# Side-chain replacements in a nanobody against phosphoribosylamine--glycine ligase

Target, bacterial phosphoribosylamine--glycine ligase (possibly one domain): MNILIIGNGGREHALAWKAAQSPLAKKVFVAPGNAGTALEHNIENVNIAVTDIPALVKFAQDNQIDLTIVGPEAPLVIGVVDAFRAAGLKFSDRQKPLLN

Starting nanobody: QVQLVESGGGSVQAGGSLRLSCAASGNIDSIRTVGWFRQAPGKEREGVAALSVSDGDTYYADSVKGRFTVSLDNAKNTVYLQMNSLKPEDTALYYCAATDVFLIGKMGLAEVYDYWGQGTQVTVSA

Computed backbone of the complex, before any changes:
């Protein structure tokens, strides 16, 4: 799977590094990431701010991102989850009738 | 610190049902996702199901869709895995796991979960 991590701190660096070790991980992107995340051959920094929701959505669509991990609170507060949902980036496999 | 304790495992014949529980305690306010994983002898650990605590979204492995249901009881700080129509291939040690990061799109990877229970055994005989 292709993975996008939204963040630029040490916590997001650690998450990217752990994710890149998974046998299920194909590519790991970090937006915007930092100098530390640039050192792994399976981790790529993407020059997109954590709050640039339209650019994050476009990147995820263009690169067939299967899993997005959100580190910082700011993108959550301004609606990154709703934006990904509206763009058709899937969040749930649950069957609608079971929600009743 | 977050502590996770699984219970509800056991032996059942094929076609049967079991409900696993994952009781969470400690500093749980930051937990955003709870996942269920399983590992059969000689196999790699695999994700089974996950639940977003804040919005109720659920994710399932293709092998369990329609048979397993994950749910949350906020009053008890407990996540359940209802397993119906059990098959011998569901035999495994089942773990619950938790993370404080928000996941979008899929269940996520075991490597991004920080807290793990000790596991509960599920055995399904033919």
């Amino acid at each position: 799977m292709n993975i996008l991590i939204i963040g630029n701190g040490g916590r997001e660096h650690a998450l990217a590094w752990k994710a890149a070790q998974s046998p299920l991980a194909k590519k790991v992107f970090v937006a915007p990431g930092n100098a530390g995340t640039a050192l792994e051959h399976n981790i790529e920094n993407v020059n997109i701010a954590v709050t640039d929701i339209p650019a994050l959505v476009k990147f995820a669509q263009d690169n067939q991102i299967d899993l997005t991990i959100v580190g910082p609170e700011a993108p959550l507060v301004i609606g990154v989850v709703d934006a990904f949902r509206a763009a058709g980036l899937k969040f749930s496999d649950r069957q609608k009738p079971l929600l009743n | 610190q977050v502590q996770l304790v699984e219970s509800g495992g056991g032996s059942v014949q094929a076609g049967g049902s079991l409900r696993l529980s994952c009781a969470a305690s400690g500093n749980i306010d930051s937990i955003r996702t709870v996942g269920w994983f399983r590992q059969a002898p000689g196999k790699e650990r695999e994700g089974v199901a996950a639940l977003s605590v804040s919005d109720g979204d659920t994710y399932y492995a293709d092998s369990v869709k329609g048979r397993f249901t994950v749910s949350l009881d906020n009053a008890k700080n407990t996540v359940y895995l209802q397993m119906n129509s059990l098959k011998p291939e569901d035999t495994a040690l089942y773990y619950c796991a938790a993370t404080d990061v928000f996941l979008i799109g899929k269940m996520g990877l075991a490597e991004v979960y920080d807290y793990w229970g000790q596991g509960t055994q599920v055995t399904v005989s033919a």

Numbering runs sequentially along each chain, without an antibody scheme. All structures are modelled, and the effects on binding are computed from them rather than measured.

The binder's CDR3 lies along the target strand spanning Leu67 to Val70, reaching Leu15 and Ala19 on one side and Val81 and Phe84 on the other. CDR2 meets target Arg85 and the loop around Ser92. Each step alters the reference, the best design so far. Replaced residues are always the binder's, and the partners they touch are the target's.

## 1. F102V + L109I

In CDR3, Phe102 makes a backbone hydrogen bond with Val70 and rests against Leu76 and Val81. Leu109 touches Met1, Ile3, Ala19, Ser22 and Leu24. If F102V + L109I is made, the binder is predicted to bind better, and this becomes the reference.

Val102 keeps the backbone bond and Leu76, while Ile109 keeps Met1, Ala19 and Leu24. Both favor extended backbones, which may suit the loop, but the reduced contacts do not explain the gain.

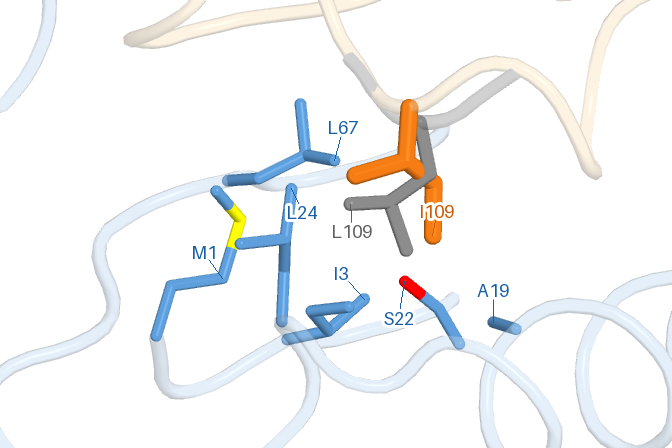
L109I near target Met1, Ala19 and Leu24, with the old side chain gray, the new one orange and target residues blue. The close-ups each come from a single predicted structure, whose polar contacts are dashed; the text follows the consensus of the predictions, so the two can differ.

## 2. G56Y + T58Q

In CDR2, Gly56 only skims the stretch from Arg94 to Pro97, and Thr58 has a backbone hydrogen bond to Ser92. From what the model says, G56Y + T58Q likely has little effect on binding, so the reference stays.

Tyr56 lies against Pro97 and Gln58 bonds to the Gln95 backbone, while binder Asp57 loses contact with target Lys90. These changes may cancel.

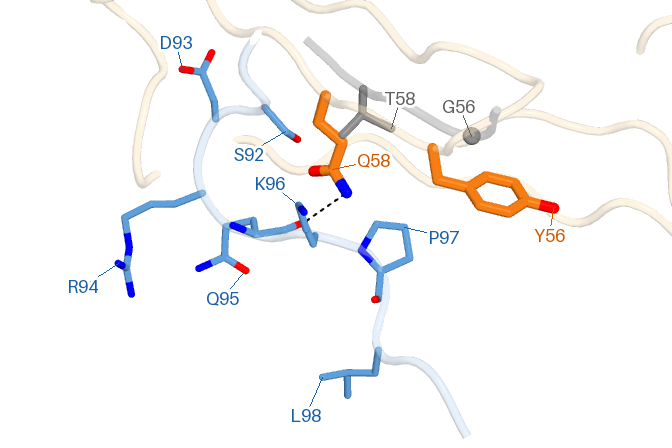
G56Y + T58Q beside target Ser92, Gln95 and Pro97.

## 3. T33N

Thr33, in CDR1, has no lasting contact with the target. Relative to the reference, T33N strengthens the predicted association and is carried forward.

Asn33 has no steady partner either. Elsewhere, binder Asp55 gains salt bridges to target Arg85 and Lys90, and binder Asp57 gains one to Arg94. Binder Arg32 loses its bridge to Glu73, and CDR3 sheds some strand contact. The benefit is presumably indirect, perhaps through the placement of CDR2.

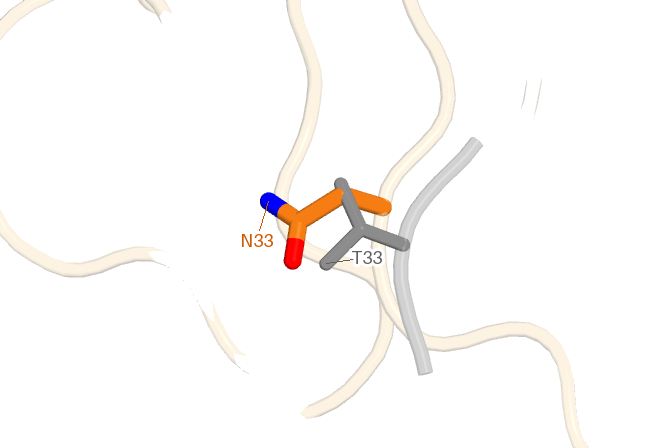
T33N, with no target residue close enough to be drawn.

## 4. T58L + L103E

Thr58 now makes backbone hydrogen bonds with Asp93 and Arg94, and Leu103 in CDR3 leans on Ile69. T58L + L103E makes predicted binding weaker and is dropped.

Leu58 keeps the Asp93 bond and touches Gln95, while Glu103 trades Ile69 for Leu67. A carboxylate against this hydrophobic strand is a plausible cost, though neither replacement is tested alone.

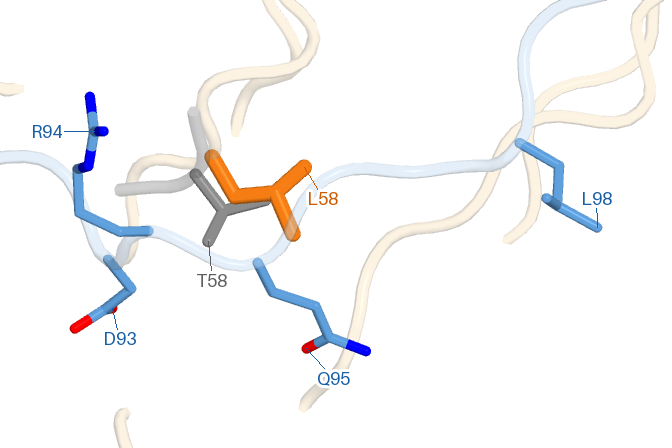
T58L beside target Asp93, Arg94 and Gln95.

## 5. L51W + V101M

Leu51 in CDR2 has no steady partner, and Val101 in CDR3 touches Ile69. Per the model, L51W + V101M probably leaves affinity about the same, and the reference holds.

Trp51 reaches Pro97, and Met101 spans Arg11, Leu15 and Ile69. Larger side chains fit, but the extra contact brings no evident benefit.

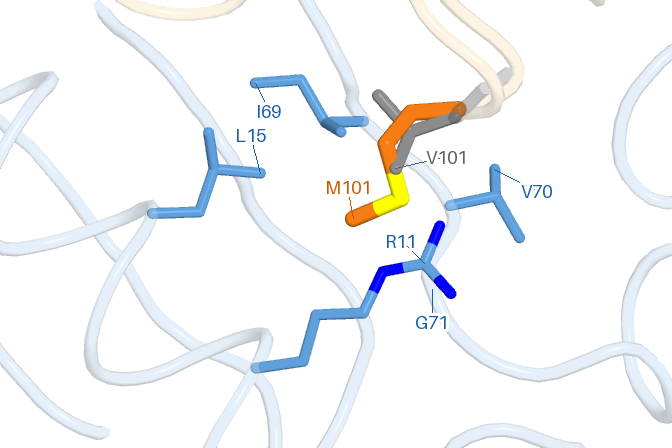
V101M among target Arg11, Leu15 and Ile69.

## 6. Y59R + I109A

Tyr59 in CDR2 sits against Phe91 and Ser92, and Ile109 against Met1, Ala19 and Leu24. When Y59R + I109A is introduced, the modelled complex is far weaker, and the pair is set aside.

Arg59 only grazes Asp93, and Ala109 hardly reaches Ser22 and Leu67. Binder Thr58 also loses its backbone bond with target Asp93. Giving up nonpolar packing in both loops probably explains the drop.

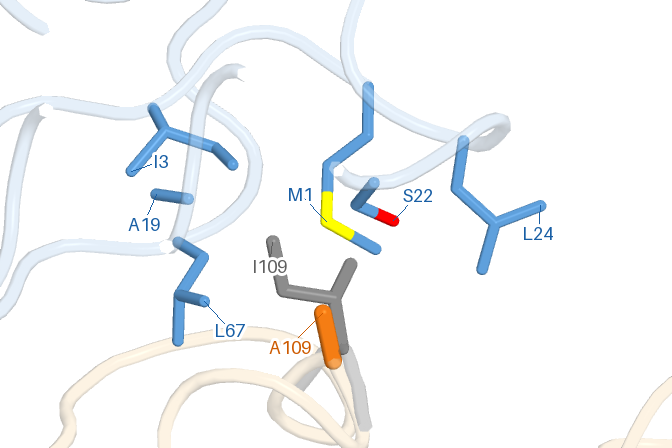
I109A near target Met1, Ala19, Ser22, Leu24 and Leu67.

## 7. G108L + D114E

In CDR3, Gly108 is in marginal contact with Leu67, and Asp114 forms a salt bridge with Lys18. With G108L + D114E, the binder is expected to bind better, making this the new reference.

Leu108 only brushes Leu24, and Glu114 has no steady partner. However, binder Ile109 exchanges target Ala19 for Ile3 and Leu67, and binder Val112 picks up Ala19. The loop may settle more snugly into this hydrophobic patch, though the gain cannot be assigned to either replacement.

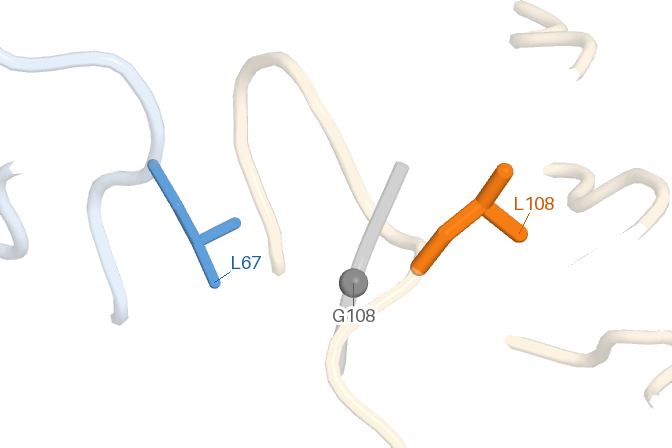
G108L beside target Leu67.

## 8. I104A

Ile104 in CDR3 makes a backbone hydrogen bond with Thr68, and its side chain nestles among Val70, Val81, Phe84 and Lys90. The model says I104A likely diminishes binding sharply, so Ile104 stays.

Ala104 keeps only the backbone bond. Binder Asp55 and Asp57 also lose their salt bridges to target Lys90. A methyl group probably leaves the pocket unfilled and may stop holding Lys90 in position for CDR2.

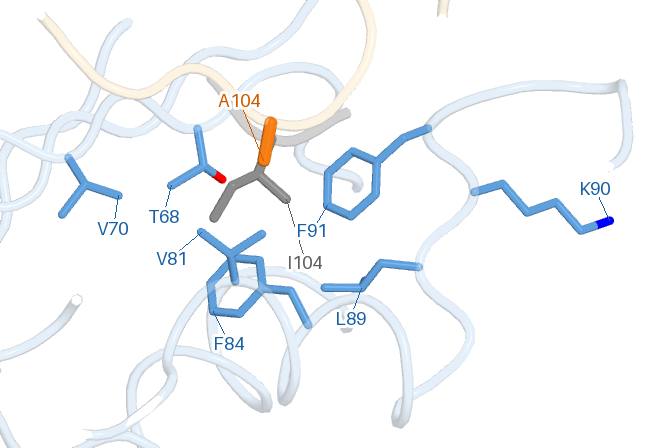
I104A amid target Thr68, Val70, Val81, Phe84 and Lys90.

## 9. D57R

Asp57 lies against Lys90, forms a salt bridge with it and hydrogen-bonds to Ser92. Compared with the reference, D57R weakens the predicted association and is not kept.

Arg57 loses these interactions and sits against Arg85, with Arg94 nearby. Binder Asp55 loses its bridge to Lys90 too. Lost charge pairing, probably compounded by repulsion, would account for the result.

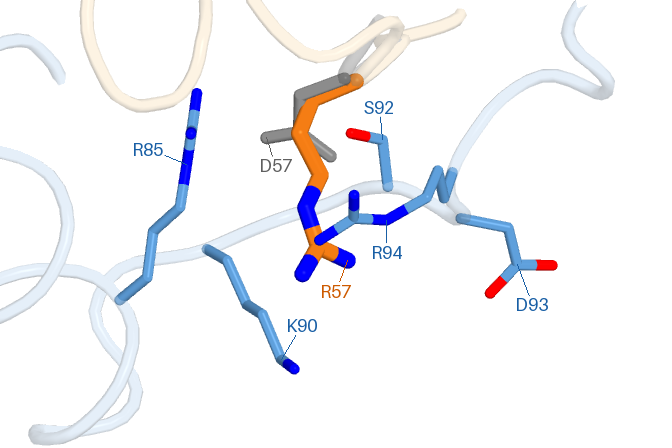
D57R near target Arg85, Lys90, Ser92 and Arg94.

## 10. G105V + K106N

In CDR3, Gly105 passes lightly by Asp66 and the stretch from Leu89 to Phe91. Lys106 touches Met1 and Phe91 and holds Asp66 through both a backbone hydrogen bond and a salt bridge. G105V + K106N makes computed binding much weaker, leaving the reference in place.

Val105 scarcely meets Asp66. Asn106 retains Met1 and the backbone bond but loses Phe91 and the salt bridge, and the CDR2 bridges to target Lys90 disappear. The shorter, neutral side chain at 106 or the loss of glycine's flexibility could be responsible.

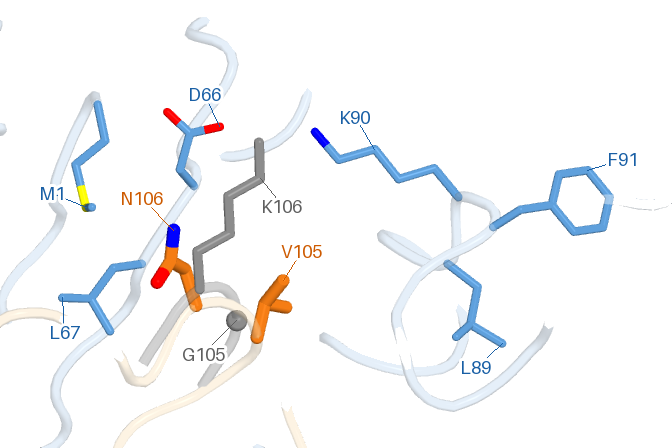
G105V + K106N near target Met1, Asp66, Lys90 and Phe91.

## 11. L108R

Leu108 makes only glancing contact with Leu24. Per the model, L108R probably lowers affinity, so leucine is retained.

Arg108 just brushes Met1 and Leu24, and binder Gly105 gains a backbone bond with target Lys90. These contacts do not explain the loss, although a charge may be unwelcome beside the hydrophobic patch.

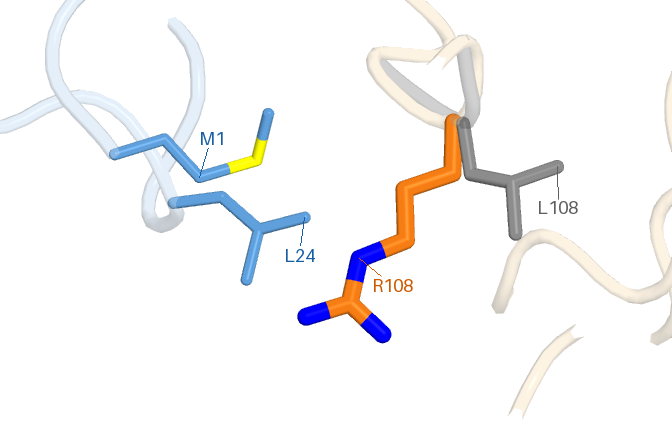
L108R beside target Met1 and Leu24.

## 12. T58R + V102M

Thr58 makes a backbone hydrogen bond with Asp93. Val102 makes one with Val70 and also rests on Val70 and Leu76. When T58R + V102M is introduced, the complex is predicted to be about as tight, and the reference stands.

Both backbone bonds survive. Arg58 touches Gln95, and Met102 contacts Leu76 and Val81. These positions may tolerate variety because their hydrogen bonds come from the main chain.

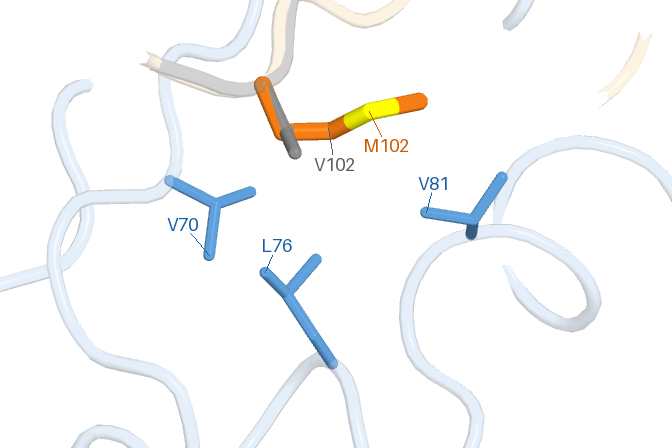
V102M with target Val70, Leu76 and Val81.

## 13. D57N + E111Q

Asp57 pairs with Lys90 and Ser92. Glu111, in CDR3, lies against Lys18 and Ser22 and hydrogen-bonds to the serine. If D57N + E111Q is made, the binder is predicted to bind worse, so both acids stay.

Gln111 preserves the glutamate's contacts, whereas Asn57 loses Lys90 and Ser92 and touches Arg85 instead. Together with step 9, this points to the charge at 57, although neutralizing 111 may contribute.

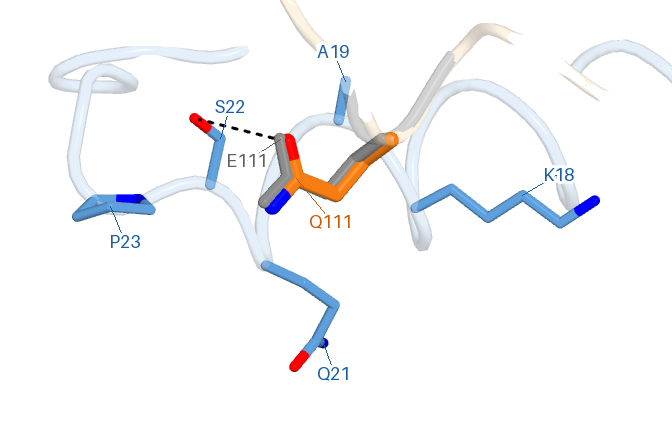
E111Q beside target Lys18 and Ser22.

## 14. Y59F + I104M

Tyr59 rests on Phe91, and Ile104 fills the pocket formed by Val70, Val81, Phe84 and Lys90. According to the model, Y59F + I104M likely makes little difference to binding, and the reference is unchanged.

Phe59 only skims Phe91. Met104 keeps the backbone bond and most of the pocket, exchanging Val70 for side-chain contact with Thr68. Unlike alanine, methionine seems to supply enough hydrophobic bulk.

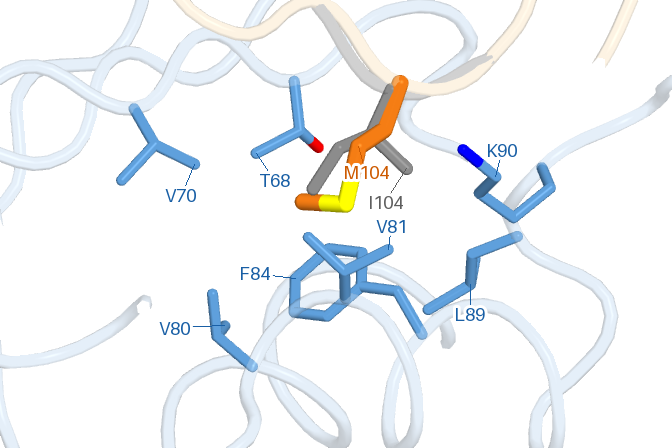
I104M among target Thr68, Val70, Val81, Phe84 and Lys90.

## 15. G105S + I109P

Gly105 lies loosely by Asp66 and Leu89 to Phe91, while Ile109 touches Met1, Ile3, Leu24 and Leu67. Relative to the reference, G105S + I109P greatly weakens the modelled association and is discarded.

Ser105 gains a backbone bond with Phe91, but Pro109 loses Ile3 and Leu24. Binder Lys106 also loses its salt bridge to target Asp66 and its contact with Phe91. Both replacements restrict the backbone and may distort the loop, and proline covers less of the patch.

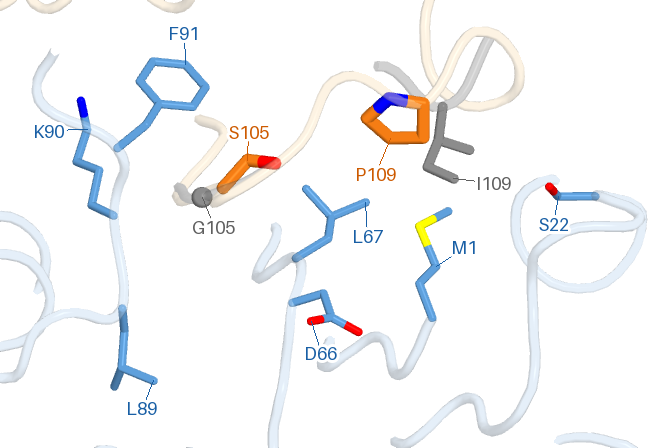
G105S + I109P near target Met1, Asp66, Leu67 and Phe91.

## 16. S54G + K106R

Ser54 in CDR2 has no steady partner, and Lys106 engages Met1, Asp66 and Phe91. S54G + K106R leaves predicted binding essentially no different and is not adopted.

Gly54 stays uninvolved, and Arg106 reproduces the lysine's contacts, including the salt bridge. Either long, positive side chain appears to serve.

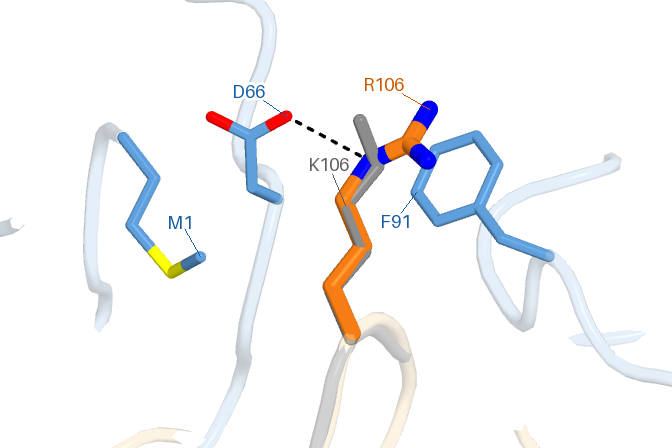
K106R with target Met1, Asp66 and Phe91.

## The resulting design

The best design overall, from step 7: QVQLVESGGGSVQAGGSLRLSCAASGNIDSIRNVGWFRQAPGKEREGVAALSVSDGDTYYADSVKGRFTVSLDNAKNTVYLQMNSLKPEDTALYYCAATDVVLIGKMLIAEVYEYWGQGTQVTVSA

It carries T33N + F102V + G108L + L109I + D114E. Its interface is modelled with confidence, and it is predicted to bind far better than the start.

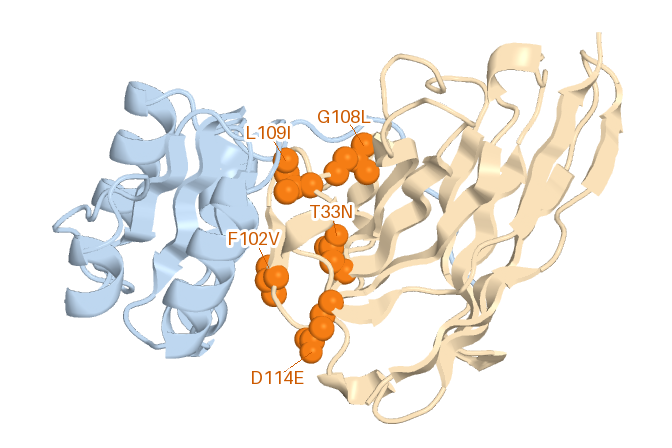
The final complex, with the target pale blue, the binder pale orange and side chains that differ from the start as orange spheres.

## What this target wants

The predictions favor a CDR3 whose backbone, at binder positions 102, 104 and 106, bonds to target Val70, Thr68 and Asp66. Position 104 needs a sizable hydrophobic side chain, isoleucine or methionine, for the pocket at target Val81 and Phe84. Isoleucine at binder 109 suits the patch of target Met1, Ile3, Leu24 and Leu67. Lysine or arginine at binder 106 complements target Asp66, while aspartates at binder 55 and 57 meet the basic surface at target Arg85 and Lys90.

Single replacements argue against alanine at binder 104 and arginine at 57 or 108. Paired replacements suggest, less firmly, keeping glycine at 105, an aromatic ring at 59 and a nonpolar residue at 103, and avoiding alanine or proline at 109. Binder positions 58, 101 and 102 appear more permissive, but extra contact there brings no clear predicted gain.